Designing a minibinder against a Bacillaceae cupin

How does a small protein hold on to a surface that is both charged and greasy? On this cupin domain-containing protein from Bacillaceae, the site mixes lysines, arginine and histidines with valines and leucine, across strands and loops. A binder must cover the nonpolar patches while compensating any polar groups it takes away from water.

Target: MEIKNISDFTNDNKVLKKVVYRTDYSTTVLVKLAPGGEVAEHNHPKHDIFVQVVGGEVKFVVNGEEHELSKDHLLRLEGHEKVSLQNNTEADATVYIILSKQ

Starting binder, 80 residues: SITAKELFEILKEGVEEMKKNGASREEIMEYAYRFADAAEEVMERQRQQGQQQQQQEDEEFENMSGDELGWLYVFFYLDQ

Nothing here is measured: both the structures and the outcomes are computed. Each mutant is built on, and compared with, the current lead, initially the starting binder.

What does R25S/F75I do? Binder R25, in helix 2, hydrogen-bonds to the backbone of target E41. Binder F75, in helix 3, lies against target K17, V29, V39 and H42, and its backbone hydrogen-bonds to K17.

Prediction: The mutant ranks far worse and cannot be placed reliably. Serine lacks arginine's reach and isoleucine lacks the flat ring; either could matter.

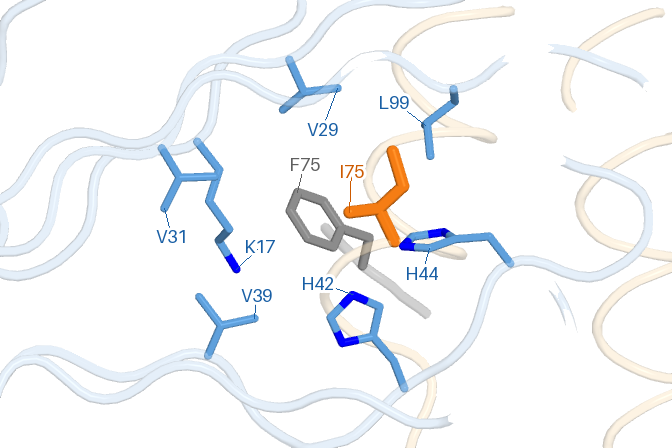
F75I near target K17, V29, V39 and H42, with the old side chain gray, the new orange and target residues blue. These views use one predicted model apiece and draw its polar contacts as dashes; the discussion ignores those that don't recur across predictions.

How about E62D/F75E? Binder E62, in a loop, hydrogen-bonds through its backbone to target R22, while F75 covers the target's valines.

Prediction: A large predicted loss, with no dependable binding geometry. Burying a carboxylate against valines is a plausible cause, though E62D may contribute.

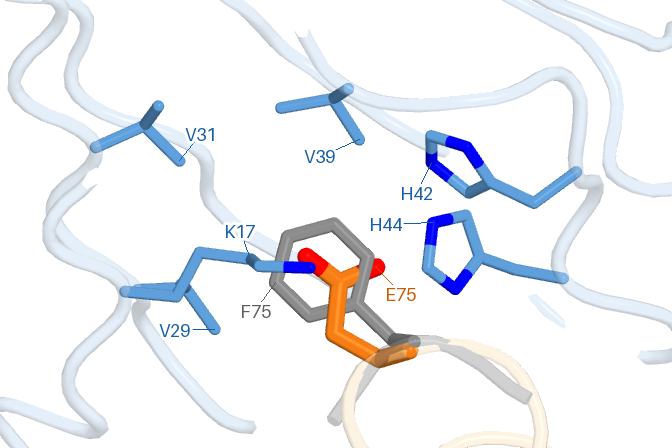
F75E laid onto the lead's pose, near target K17, V29 and H42.

Is R25K/E60M any different? Binder R25 bonds to the target's E41 backbone, and the loop backbone at binder E60 bonds to target R22.

Prediction: Expected affinity is far lower, and the complex is uncertain. Lysine keeps the charge but may not reproduce arginine's hydrogen-bonding geometry; methionine's share is unknown.

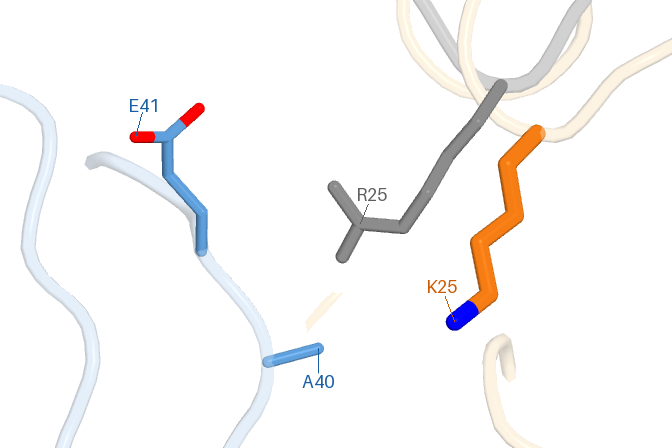
R25K beside target A40 and E41.

What follows from Y33N/E41R, both in helix 2? Binder Y33 rests against target N43 and P45 and hydrogen-bonds to N43, including its backbone. The binder's own E41 makes no lasting target contact.

Prediction: The pair is predicted to be tolerated, ranking about level. Binder N33 retains only the P45 contact and R41 stays unengaged, suggesting that the bonds to N43 are dispensable.

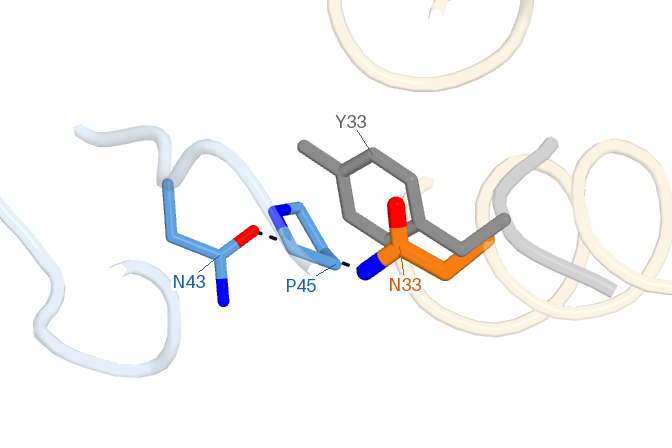
Y33N beside target N43 and P45.

Now E68H/F75T: what should we expect? Binder E68, in helix 3, forms salt bridges with target R22 and K101 and hydrogen-bonds to T27; F75 sits on the valine patch.

Prediction: A much weaker binder is expected, with no trustworthy placement. Losing an acid and losing a broad nonpolar ring are both possible explanations.

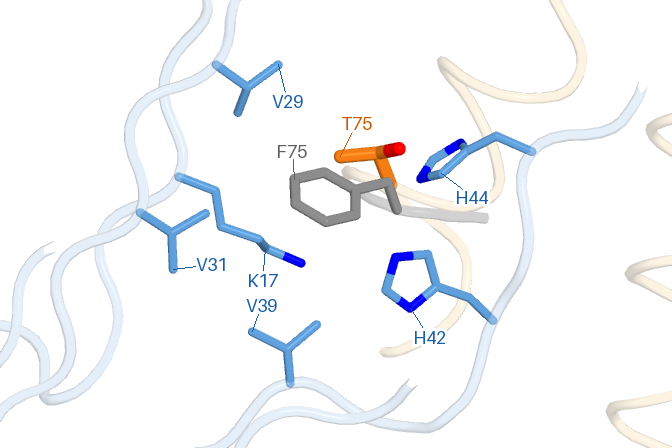
F75T near target K17, V29 and H42.

What about R25M alone, at the binder's link to the target's E41 backbone?

Prediction: It ranks far worse. Binder M25 finds no steady partner, although binder W71 gains contact with target H47. Methionine is long but cannot donate a side-chain hydrogen bond, so length alone seems insufficient.

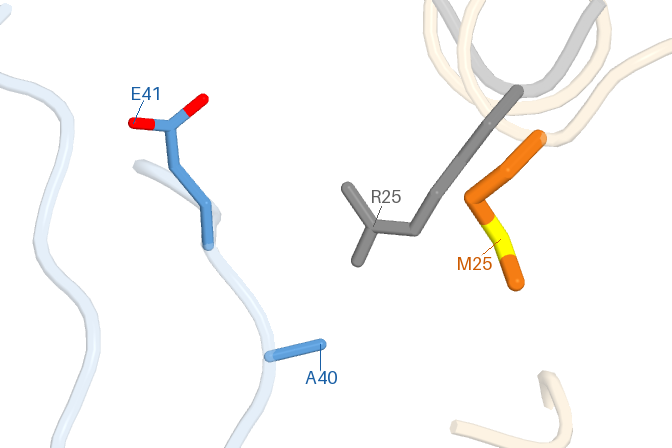
R25M beside target A40 and E41.

How does D37E/E68Y fare? Binder D37, in helix 2, pairs with target K46, and E68 with target R22 and K101.

Prediction: Predicted affinity is lower. Binder E37 only grazes K46, Y68 leans on target R22 and T27 without salt bridges, and binder F76 loses target K18. Weakened charge pairing at either position could be responsible.

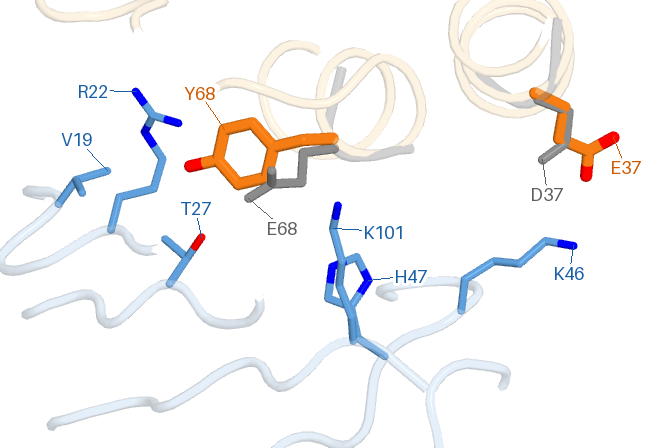
E68Y and D37E near target R22, T27, K46 and K101.

What happens with F76D? Binder F76, in helix 3, lies across target K17, K18 and V19.

Prediction: This is predicted to be damaging. Binder D76 merely brushes K17. Although lysines are positive, their stems are hydrocarbon, and together with valine they apparently suit a ring better than a short acid.

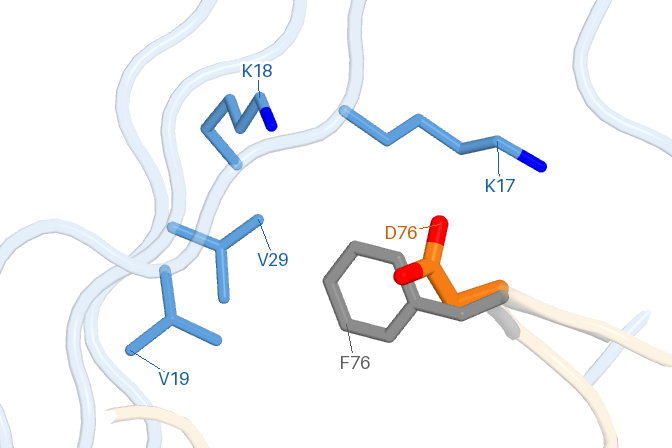
F76D beside target K17, K18 and V19.

And R25E/F75K? Binder R25 supplies the bond to the target's E41 backbone, and F75 covers target V29 and V39.

Prediction: A large predicted loss, without a credible pose. Glutamate cannot replace arginine as a donor, and lysine would bring positive charge near target K17; both are plausible penalties.

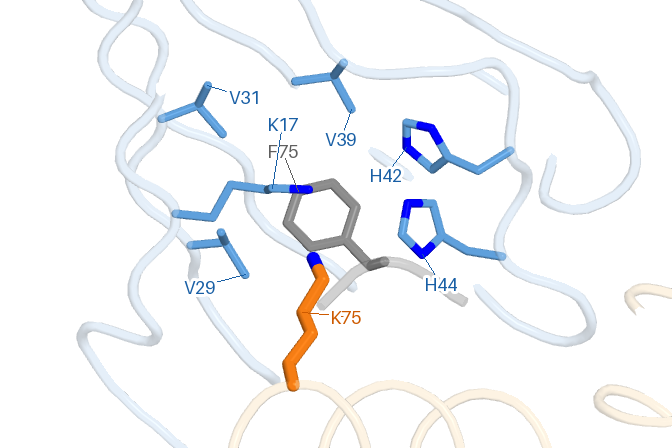
F75K laid onto the lead's pose, near target K17, V29 and V39.

What does L72Y do? Binder L72, in helix 3, has no persistent contact with the target.

Prediction: The mutant ranks better and becomes the current lead. Binder Y72 lightly touches target V19 and R22. The larger ring may extend the covered surface, but such faint contacts do not fully explain the gain.

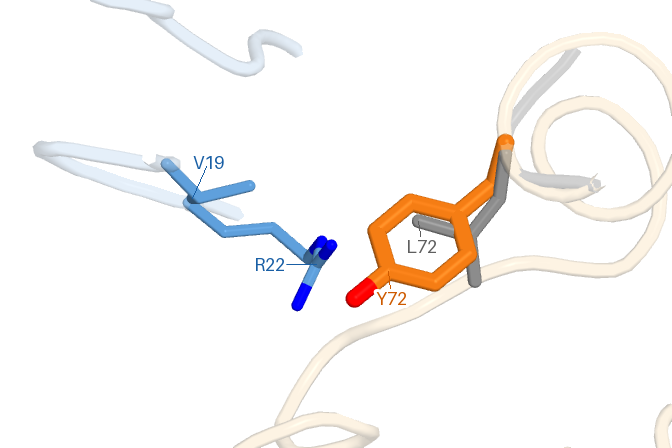
L72Y near target V19 and R22.

With Y72 carried forward, how does R25K/F75W compare? Binder R25 still bonds to the target's E41 backbone, and F75 meets target K17, V29, V39 and H42.

Prediction: Predicted affinity is far lower. Binder W75 keeps K17, V29 and H42, loses V39, and reaches target V31, H44 and I97, while binder K25 only skims target A40. Binder D79 gains A40 and Y33 loses its packing against target N43. Wider contact evidently need not mean improvement, though the lost arginine bond could mask tryptophan's effect.

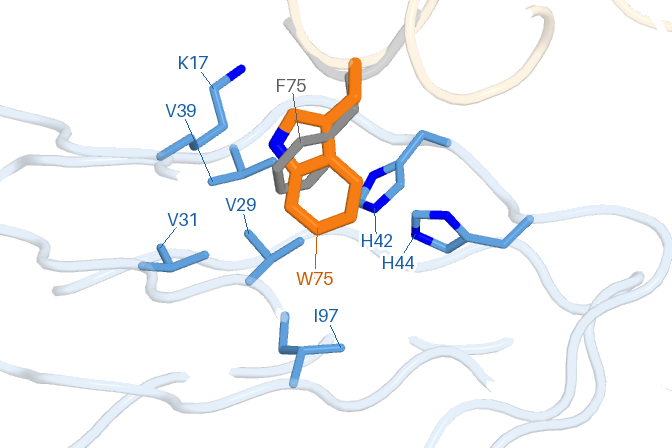
F75W among target K17, V29, V31, H42, H44 and I97.

What of R25Q/F76Y? Binder R25 holds the target's E41 backbone, and F76 covers target K17, K18 and V19.

Prediction: The mutant is expected to bind far more weakly, and its position is unresolved. Glutamine is a donor, but shorter than arginine and neutral, which may be the problem. Tyrosine cannot be judged separately.

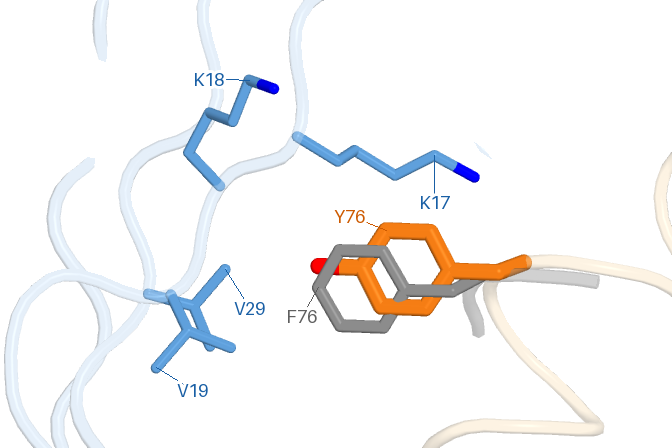
F76Y laid onto the lead's pose, beside target K17, K18 and V19.

Where does S65L/F75I land? Binder S65, in the loop, hydrogen-bonds to target K101, and F75 rests on the valine patch.

Prediction: It ranks far worse, with no reliable arrangement. F75I has now accompanied a large loss with two different partners, which casts suspicion on it without clearing S65L.

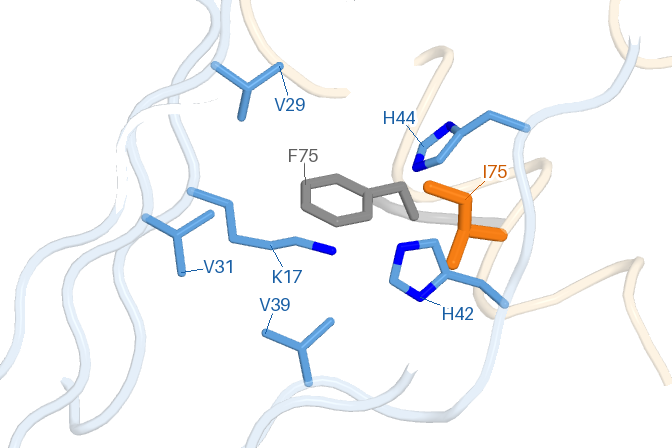
F75I near target K17, V29, V39 and H42.

How about E59D/E68A? Binder E59, in the loop, brushes target R22. In the current lead, E68 lies against target R22 and T27, with a salt bridge to the former and a hydrogen bond to the latter.

Prediction: Expected affinity is essentially unchanged. Binder D59 still brushes R22, and A68 just reaches target H47. Binder E40 now pairs with target K101, perhaps compensating, though binder R47 also nears that like charge and S65 loses its bond to it. Binder N63 gains target T23.

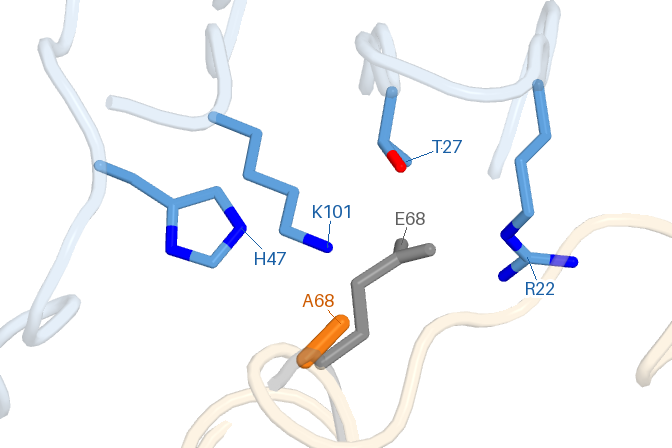
E68A near target R22, T27, H47 and K101.

What does Y33I/E59D bring? Binder Y33 contacts target N43 and P45, hydrogen-bonding to N43, and E59 grazes target R22.

Prediction: Neither a predicted gain nor a loss. Binder I33 keeps P45, and D59 drifts out of contact. Again the N43 bonds appear optional.

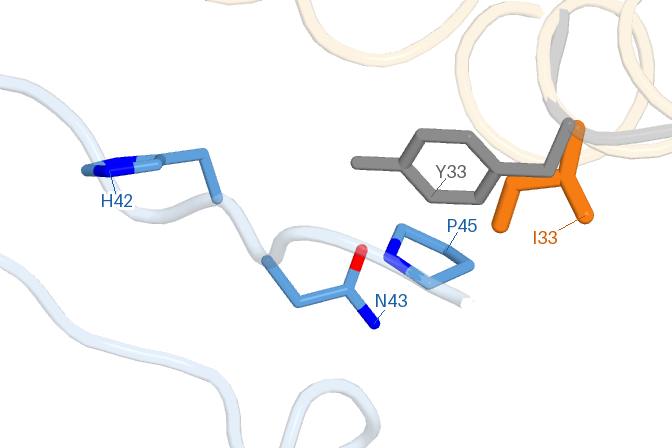
Y33I near target H42, N43 and P45.

Does E62I/D67N matter? Binder E62 bonds through its backbone to target R22, and D67, in helix 3, only lightly touches target K46 and H47 in this lead.

Prediction: It ranks about the same. Binder I62 keeps a faint contact with R22, N67 settles against K46, and binder N63 gains target T23. Neither acid was making a salt bridge, which may explain the tolerance.

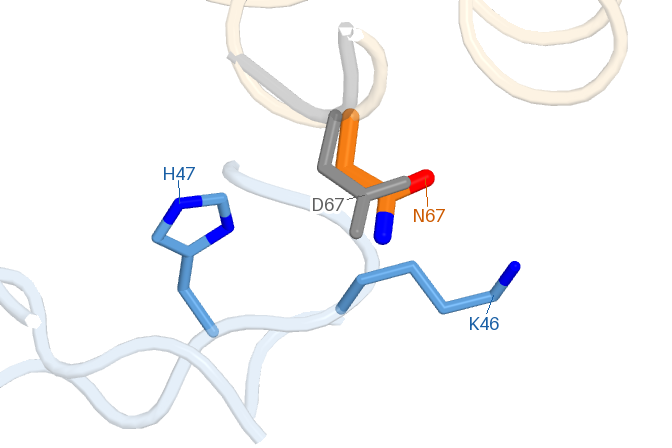
D67N beside target K46 and H47.

What comes of Y33F/E68D? Binder Y33 touches target P45 and hydrogen-bonds to N43; E68 engages target R22 and T27.

Prediction: The pair is predicted to be advantageous and becomes the current lead. Binder F33 lies against N43 and P45 without hydrogen bonds, D68 forms a salt bridge with target K101, and binder W71 loses a hydrogen bond to target H47. Retained ring contact or a better-placed acid could help, but neither mutation is tested alone.

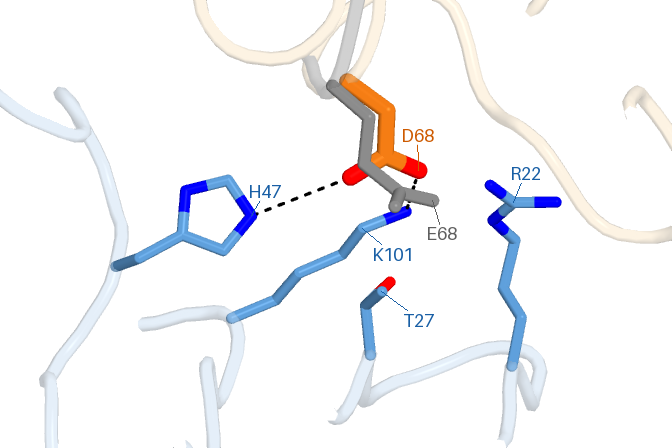
E68D near target R22, T27, H47 and K101.

On that background, what does R25F do? Binder R25 still hydrogen-bonds to the target's E41 backbone.

Prediction: A far weaker binder is expected, with no dependable pose. A ring cannot donate that bond, so bulk appears to be no substitute.

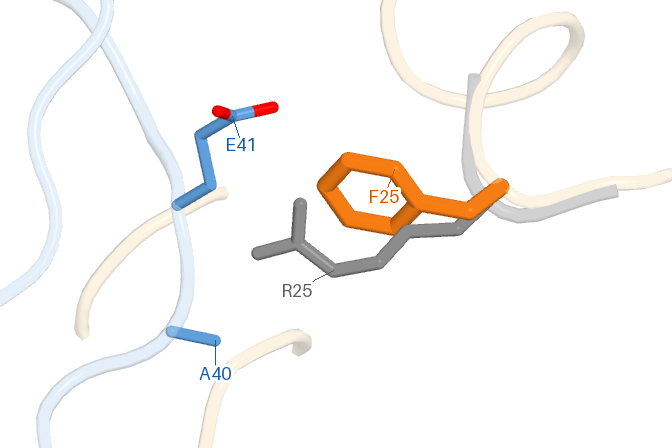
R25F laid onto the lead's pose, beside target A40 and E41.

The best design overall carries Y33F/E68D/L72Y. It ranks far better than the start, and its interface is predicted with confidence.

Final binder: SITAKELFEILKEGVEEMKKNGASREEIMEYAFRFADAAEEVMERQRQQGQQQQQQEDEEFENMSGDDLGWYYVFFYLDQ

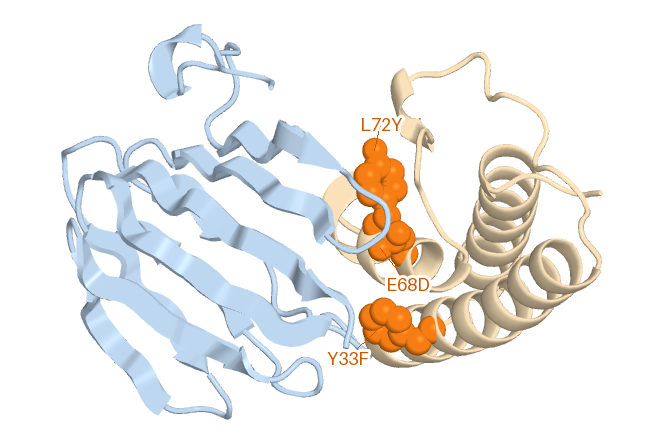
The final complex, with the target pale blue, the binder pale orange and side chains that differ from the start as orange spheres.

So what does this target want? The predictions favor arginine at binder position 25, reaching the target's E41 backbone; every mutant replacing it ranks far worse, including the single mutations to methionine and phenylalanine. They also favor an aromatic face on helix 3: W71 against target T27, V29, H44 and L99, F75 against K17, V29 and H42, and F76 across K17, K18 and V19, with tyrosine preferred to leucine at 72. W71 is never varied, and F75 never alone.

Around that core, the favored design pairs binder E26 with target K82, D37 and D67 with K46, and D68 with K101. Its loop meets target R22 largely through backbone bonds and K101 through S65, while F33 covers target N43 and P45. Binder positions 33, 59, 62, 67 and 68 accept some substitutions. The predictions argue against replacing R25, giving up F75, or trading F76 for an acid merely because lysines are nearby.